# Mutating a minibinder against a universal stress protein

The target is a universal stress protein from Flavobacteriaceae. The site combines a strand near its C-terminus, an adjoining helical face near its N-terminus, and a neighbouring stretch of short helices and loops.

Target sequence: MKKICIALDTSPSAEKIATLGYEYAKALKAEVVLVHAVNDAALYAMDYDPIMGYNGFLIQNNIEFVEGLEVEAGKFLEATAKFLGEPDLQTKVLDGEADYEILEFIKEWEADLLVIGTHSHNVLENVLMGNTAVKLVRHSKILLLVVPVKE

Starting binder, 93 residues: DEAAERVIRFLRRYFPGIDIDYEESPDGYIIVIFRDNPDDARVVIIPYEILKKLASRLPSRDYAGIVRRAASRGFGDPEERVLAALLVLLALI

The two are predicted to dock like this:
């Protein structure tokens, strides 16, 4: 197990998830990447108004807004790496639907372990209900660690 | 299942007072590790082939030493020590 992907959202629990994942990676002497997905498809779904021709204007504004989201995601990941005491830690911003983009990334990068967090008090029940976490394991055939994060 | 039971029995020997359970799912073995409250469990989902491979190599004297070292580490919660031991064992296969 040499490659660990830590998937973060921008919630306050991100530091806790990153700390735990990085501690495991150090114990395993594994290579680490921090990832965060930004989803531009939801913004385009808000833009569809066929009556007003609004799609052209909203598409341009949404392109600039998505680019801003990617920059901010990059800053977030860099700040997280700095918080871990590893400012040169690998980071990757993914553009698209989180489940799909994380799955594609871990396949391309050949991750051995994916680390994700959950805010739920019922971690096992959420995993059993076939949420995002179960989809990732099912398609990736890698290990999945789900860390409960209580605020 | 026999593979999950074998792995869990091996871990339980070195981590008394920690609950380690599993459930089988279409996607693999779901290992659940908790001490007082299962709602705060650490959950590891392990593909069938990976856990079966580990199970086929247990017990091993070399692995006992690795687990003892993980159990004595200064990680925070005891659940994290169980996870560390399991992840190190999986890294060796």
């Amino acid at each position: 197990m040499k490659k660990i992907c830590i998937a973060l959202d921008t919630s306050p629990s991100a530091e806790k998830i990153a700390t735990l994942g990085y501690e495991y990676a150090k114990a395993l002497k594994a290579e680490v990447v921090l990832v965060h997905a930004v989803n531009d498809a939801a913004l385009y779904a808000m833009d569809y108004d066929p009556i007003m021709g609004y799609n052209g204007f909203l598409i341009q504004n949404n392109i600039e807004f998505v680019e801003g989201l990617e920059v901010e995601a990059g800053k977030f990941l860099e700040a997280t790496a700095k918080f871990l005491g590893e400012p040169d830690l690998q980071t990757k911003v993914l553009d698209g639907e989180a489940d799909y983009e994380i799955l594609e990334f871990i396949k391309e990068w050949e991750a051995d372990l994916l680390v994700i967090g959950t805010h739920s008090h019922n971690v096992l029940e959420n995993v059993l209900m076939g949420n995002t976490a179960v989809k990732l394991v099912r398609h990736s055939k890698i290990l999945l660690l789900v860390v409960p994060v209580k605020e | 299942d026999e593979a999950a039971e074998r792995v869990i029995r091996f871990l339980r020997r070195y981590f008394p007072g920690i609950d380690i359970d599993y459930e089988e799912s279409p996607d693999g073995y779901i290992i659940v590790i908790f001490r007082d409250n299962p709602d705060d469990a650490r959950v590891v989902i392990i593909p069938y082939e990976i856990l079966k491979k580990l199970a086929s190599r247990l017990p091993s004297r070399d692995y006992a030493g690795i687990v003892r070292r993980a159990a004595s580490r200064g990680f925070g919660d005891p659940e994290e020590r169980v996870l560390a031991a399991l992840l190190v064992l999986l890294a060796l296969i």

The binder lays its third strand along target L144 and V146, pairing backbone to backbone, and rests its fourth helix against target L20, Y24 and L28. All structures and effects on binding described here come from computed models of the complex, with nothing measured. Each round mutates the binder and compares the result with the reference, the best design so far.

## 1. P47→H

Binder P47 sits in the loop just after the third strand, against target K141 and I142. With histidine here, the design is predicted to bind worse. H47 hydrogen-bonds to the backbone of target K141 but loses I142. The new bond apparently does not make up for proline's compact, rigid ring.

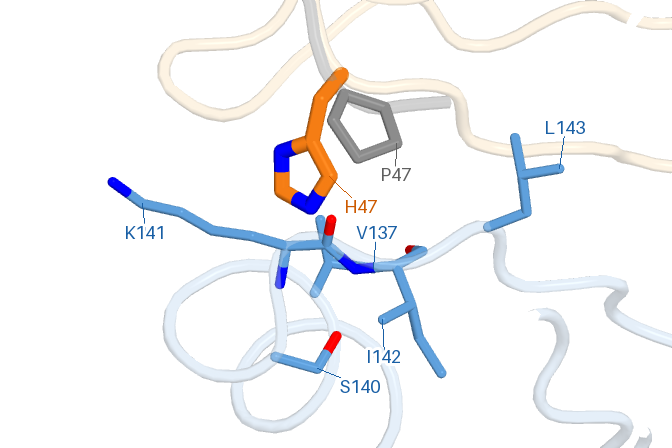
P47→H near target K141, I142 and L143, with the old side chain gray, the new one orange and target residues blue. Each close-up shows one of several predicted models, with close polar atoms joined by dashes; the text follows the consensus of the predictions, so the two can differ.

## 2. L87→A + V88→A

Both positions lie in the fourth helix, where L87 touches target M1, Y24 and L113, and V88 touches target L28. The pair is predicted to destabilize the complex severely. No reliable binding arrangement emerges. Alanines probably leave this hydrophobic patch underfilled, though the two losses cannot be weighed separately.

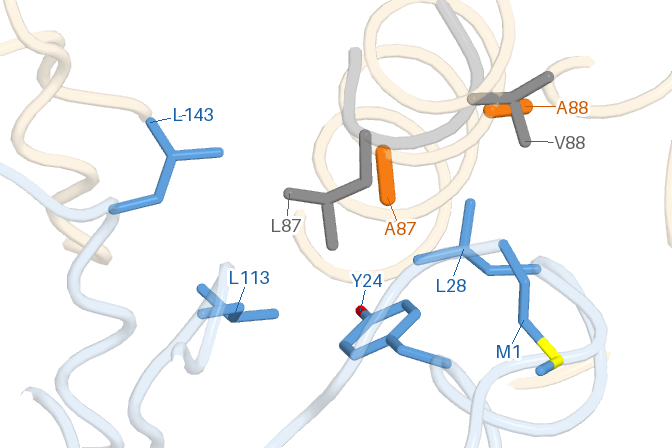
L87→A + V88→A with target M1, Y24, L28 and L113.

## 3. P47→N

Asparagine replaces the loop proline that contacts target K141 and I142. The mutation is predicted to be harmful. N47 only grazes target V137 and S140, although binder I46 picks up target L143. A small polar amide seems a poor substitute for the ring's snug fit.

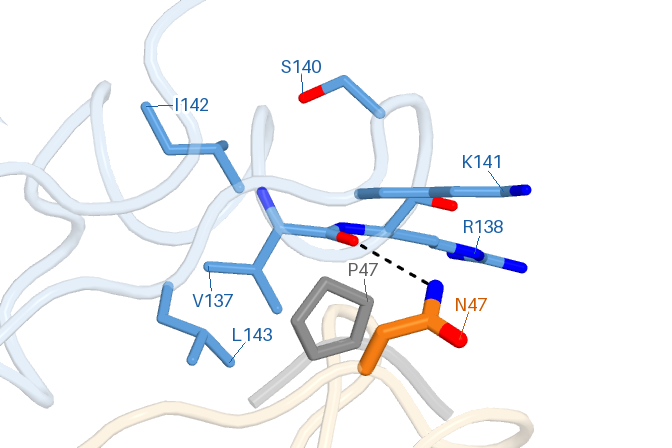
P47→N with target V137, S140, K141 and I142.

## 4. F75→L

Binder F75, in a loop before the fourth helix, lies against target E23. The leucine variant is predicted to bind worse. L75 keeps that contact and adds target Y24, while the distant salt bridge between binder D27 and target R138 disappears. The local contacts do not explain the decline; a flat aromatic ring may simply cover this surface better.

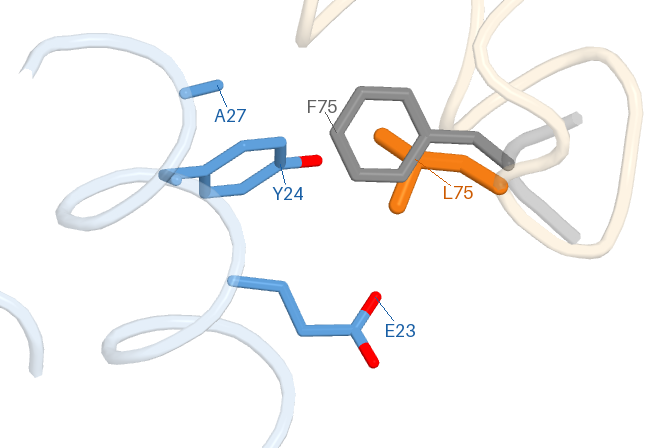
F75→L beside target E23, Y24 and A27.

## 5. E80→D

In the fourth helix, binder E80 leans on target L20. Shortening it to aspartate is predicted to be very harmful. The model no longer places the binder with confidence. Since the charge is unchanged, the likely causes are lost reach toward the target's leucine and aspartate's weaker preference for helices.

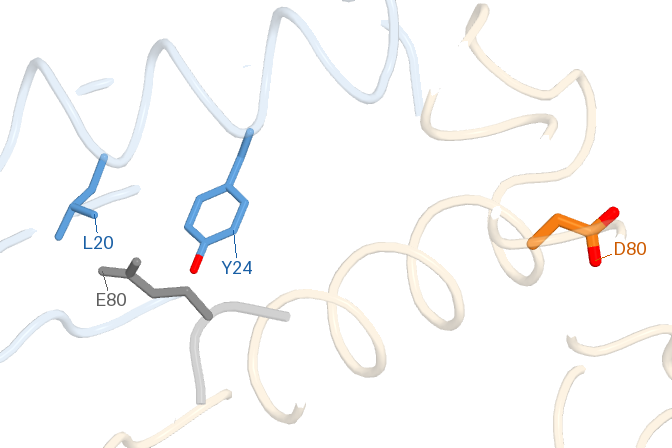
E80→D, with the variant laid onto the earlier design's pose, near target L20 and Y24.

## 6. P47→Y

This round puts an aromatic ring in place of the proline beside target K141 and I142. Tyrosine is predicted to destabilize the complex. Y47 retains only K141, and the binder shifts, gaining contacts with target L143 and M1 but losing target H121, P148 and E23. The bulky ring probably cannot fit without moving the whole interface.

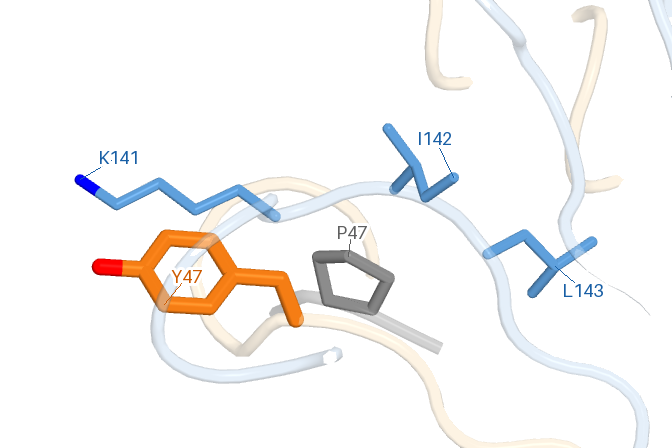
Target K141, I142 and L143 around P47→Y.

## 7. A84→M

Binder A84 presents just a methyl group from the fourth helix to target Y24. With methionine, the design is predicted to bind better and becomes the reference. M84 keeps Y24 and extends to target A27, while binder F75 gains target L20. The longer, flexible side chain plausibly covers nonpolar surface that alanine could not reach.

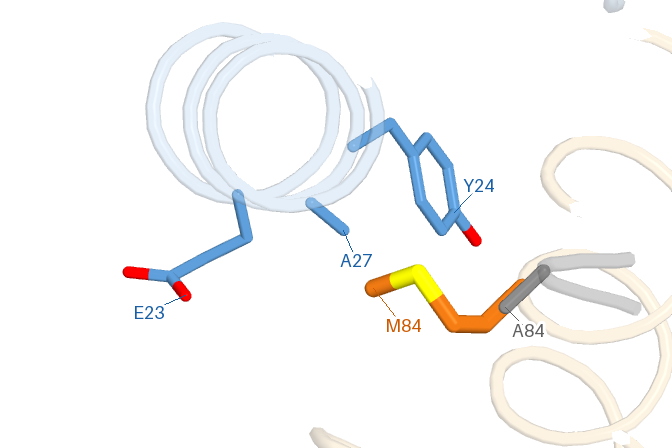
A84→M facing target E23, Y24 and A27.

## 8. P47→I

In the current reference, P47 touches target K141 and L143. Isoleucine is predicted to bind far worse. It yields no dependable pose, so hydrophobicity alone does not seem to be enough here. Together with histidine, asparagine and tyrosine, this suggests that proline's shape and backbone restraint set the turn out of the pairing strand.

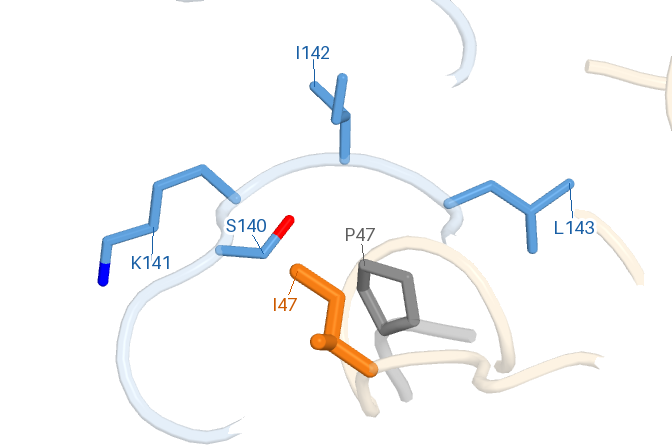
P47→I with target S140, K141, I142 and L143.

## 9. R42→L + I45→V

Both residues belong to the third strand. R42 touches target P148 and lies near the like-charged target K16; I45 contacts target V127 and L144 and hydrogen-bonds to the L144 backbone. Together the mutations are predicted to stabilize the complex, and both are carried forward.

L42 only brushes target L20, V146 and P148, and V45 keeps the L144 interactions without V127. Elsewhere, binder E23 and I46 gain target L128 and L143, while binder D39 lets go of target N122 and V123. Relief of charge repulsion is a plausible reason, and valine suits a strand, but neither mutation is tested alone.

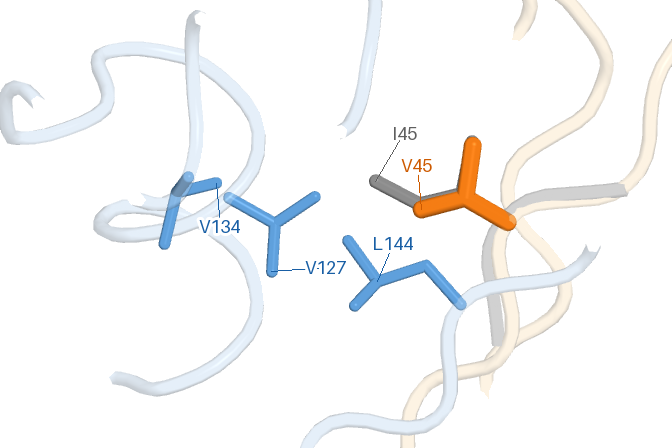
I45→V next to target V127, V134 and L144.

## 10. D39→S + L87→Y

Binder D39, in the loop before the third strand, touches target H121, while L87 contacts target Y24 and L113. This combination is predicted to be strongly harmful. S39 keeps H121 and Y87 adds target L145, yet the binder loses its contacts with target L128 and its salt bridge to target R138. Tyrosine may be too large and disturb the far side of the interface, although serine could share responsibility.

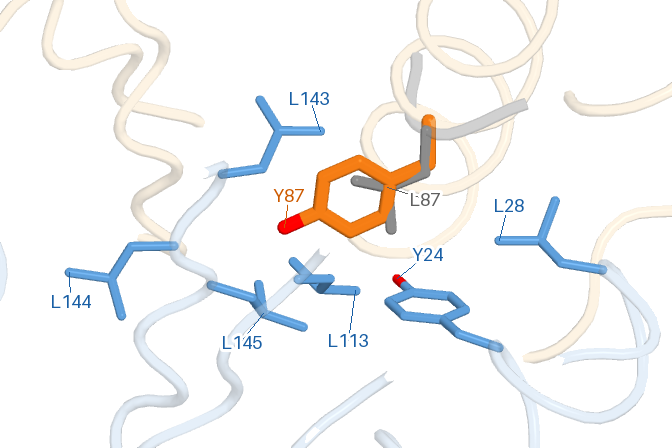
L87→Y among target Y24, L28, L113 and L145.

## 11. L83→V

From the fourth helix, binder L83 contacts target Y24 and L145, where the target's helix meets its strand. Valine is predicted to be helpful, and this design becomes the reference. V83 holds both contacts, while binder L42 settles against target V147 and P148 and binder D39 regains target N122. A smaller side chain may let the neighbouring strand seat more closely.

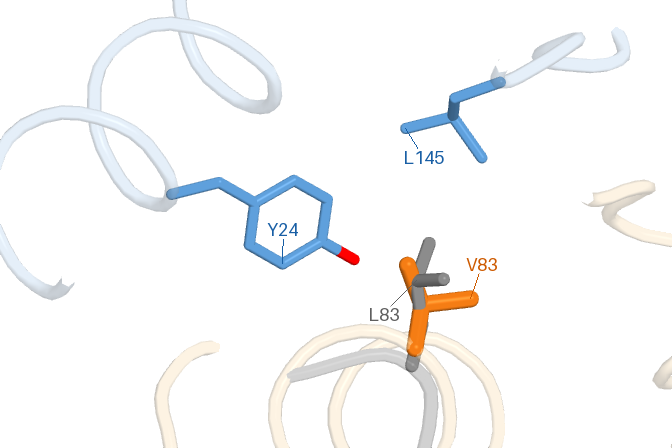
L83→V with target Y24 and L145.

## 12. S56→R

Binder S56, in the second helix, has no persistent contact with the target. Arginine is predicted to be harmless but no help, so the reference stands. R56 also finds no lasting partner, which presumably explains why its added size and charge matter so little.

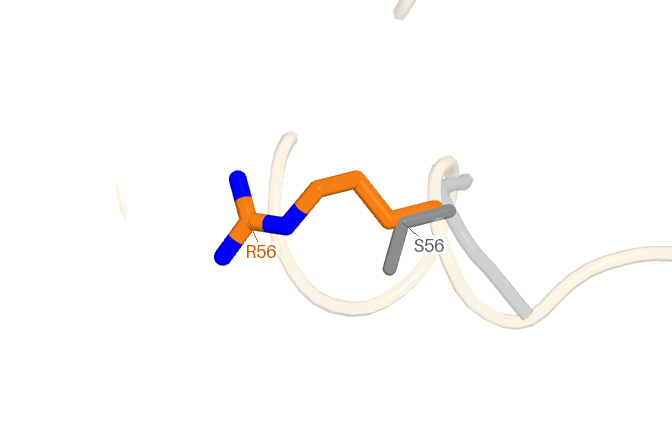
S56→R, with no target residue close enough to be drawn.

## 13. I46→L + L87→Q

I46, in the third strand, touches target L143, and L87 contacts target M1, Y24 and L113. The double mutant is predicted to bind much worse. L46 keeps L143, but Q87 leaves its former partners, touching target L28 and hydrogen-bonding to the backbone of target A27. The binder shifts, and its contacts with target N122, L124 and V127 rearrange or lapse. A polar amide probably suits the hydrophobic patch poorly, though a contribution from I46→L cannot be excluded.

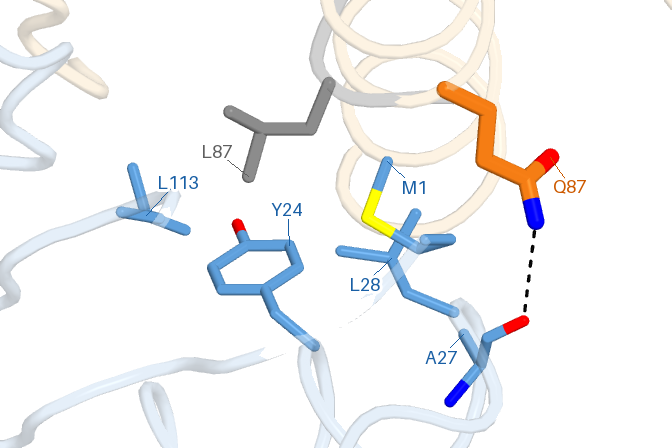
L87→Q with target M1, Y24, A27, L28 and L113.

## 14. D27→N

The binder's loop residue D27 forms a salt bridge with target R138. Its neutral counterpart is predicted to bind about as well and is not kept. N27 hydrogen-bonds to the backbone of target R138 instead, and small gains and losses occur along the third strand. The charge pair thus appears replaceable by another polar contact.

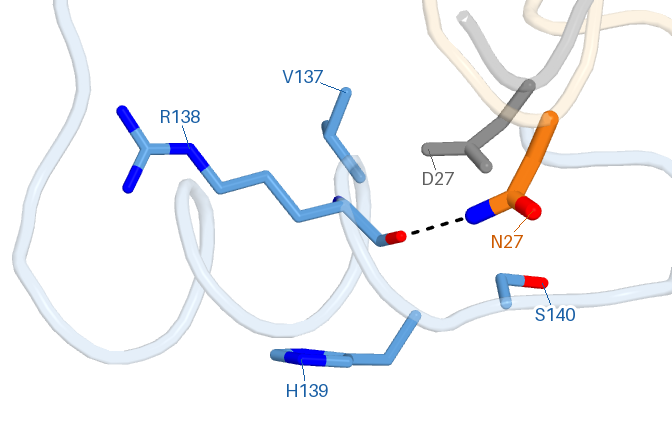
D27→N near target V137, R138 and H139.

## 15. L90→A

Near the end of the fourth helix, binder L90 rests on target L143. Alanine is predicted to leave stability essentially unchanged, and the reference stays. A90 still reaches L143, and binder P47 now touches it too. Leucine's extra bulk seems to contribute little here.

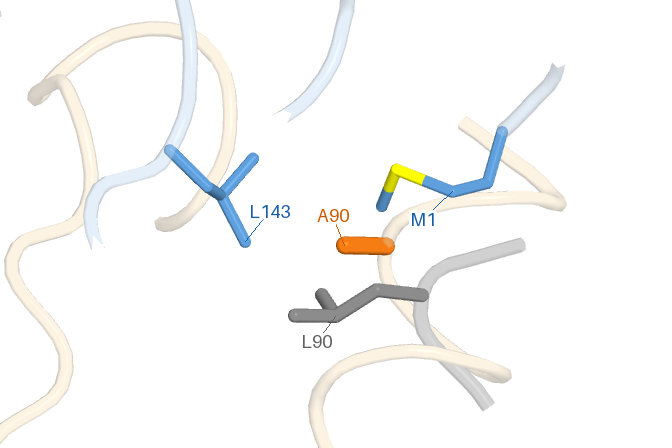
L90→A beside target M1 and L143.

## 16. L90→I

The same leucine against target L143 now becomes its beta-branched isomer. Binding is predicted to be neither better nor worse, so leucine remains. I90 keeps L143 and adds target M1. As with alanine, the position appears insensitive to the exact nonpolar shape.

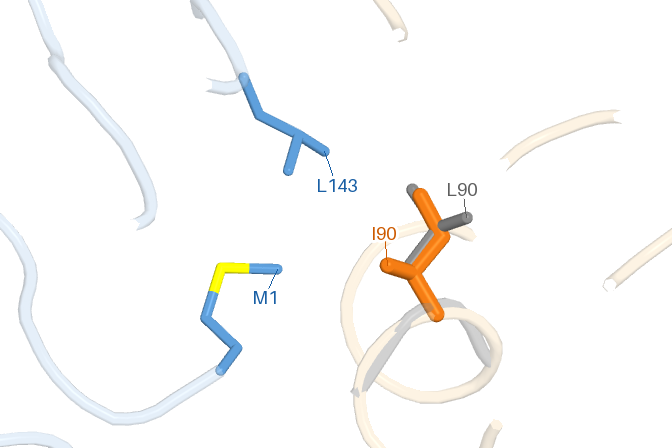
Target M1 and L143 alongside L90→I.

## 17. E80→R + M84→H

Binder E80 contacts target L20, and its backbone hydrogen-bonds to target Y24; M84 touches target Y24 and A27. The pair is predicted to be neutral overall and is not adopted. R80 and H84 preserve all of these interactions. Given the aspartate result, length may matter more than charge at position 80, while histidine seems to cover the same surface as methionine. Opposing effects could also cancel.

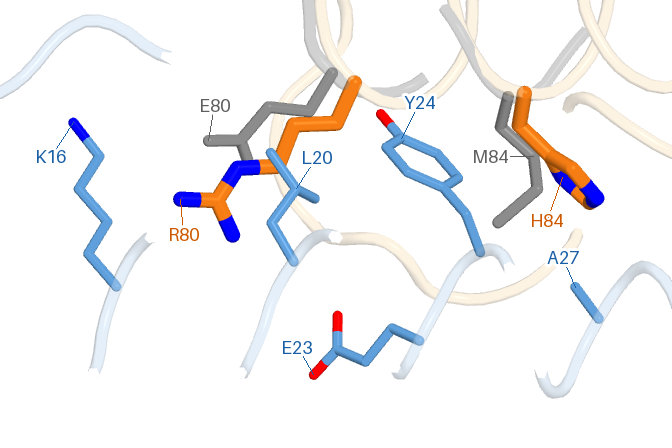
E80→R + M84→H with target K16, L20, E23, Y24 and A27.

## The best design and what the target wants

The best design comes from round 11 and carries R42→L + I45→V + L83→V + A84→M. It is predicted to bind far better than the starting binder, with a confidently modelled interface.

Final sequence: DEAAERVIRFLRRYFPGIDIDYEESPDGYIIVIFRDNPDDALVVVIPYEILKKLASRLPSRDYAGIVRRAASRGFGDPEERVVMALLVLLALI

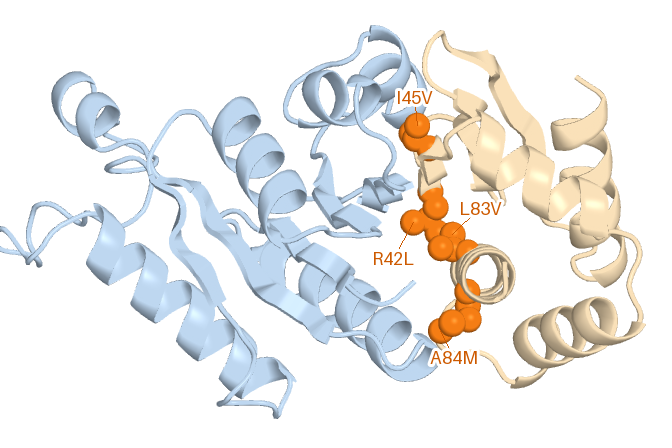
The whole final complex, with the target pale blue, the binder pale orange and side chains that differ from the start as orange spheres.

The predictions favor a binder that pairs with the target's strand and covers the hydrophobic face beside it. Binder V43 and V45 make the backbone bonds to target V146 and L144. Leucine at 42 with valine at 45 is favored, possibly because it removes a positive charge near target K16. Proline at 47 outperforms every replacement tried, and phenylalanine is preferred to leucine at 75.

Along the fourth helix, the models favor a long side chain at 80 to reach target L20, a compact valine at 83, and enough bulk at 84 to span target Y24 and A27. L87 and V88 are best retained: every variant altering L87 is predicted to bind far worse, although each also carries a second mutation. Positions 27, 56 and 90 tolerate the substitutions tried.

The changes to avoid, by these predictions, are replacing the proline, shortening position 80 to aspartate, and probably putting tiny, bulky or polar side chains into the patch around target Y24 and L113.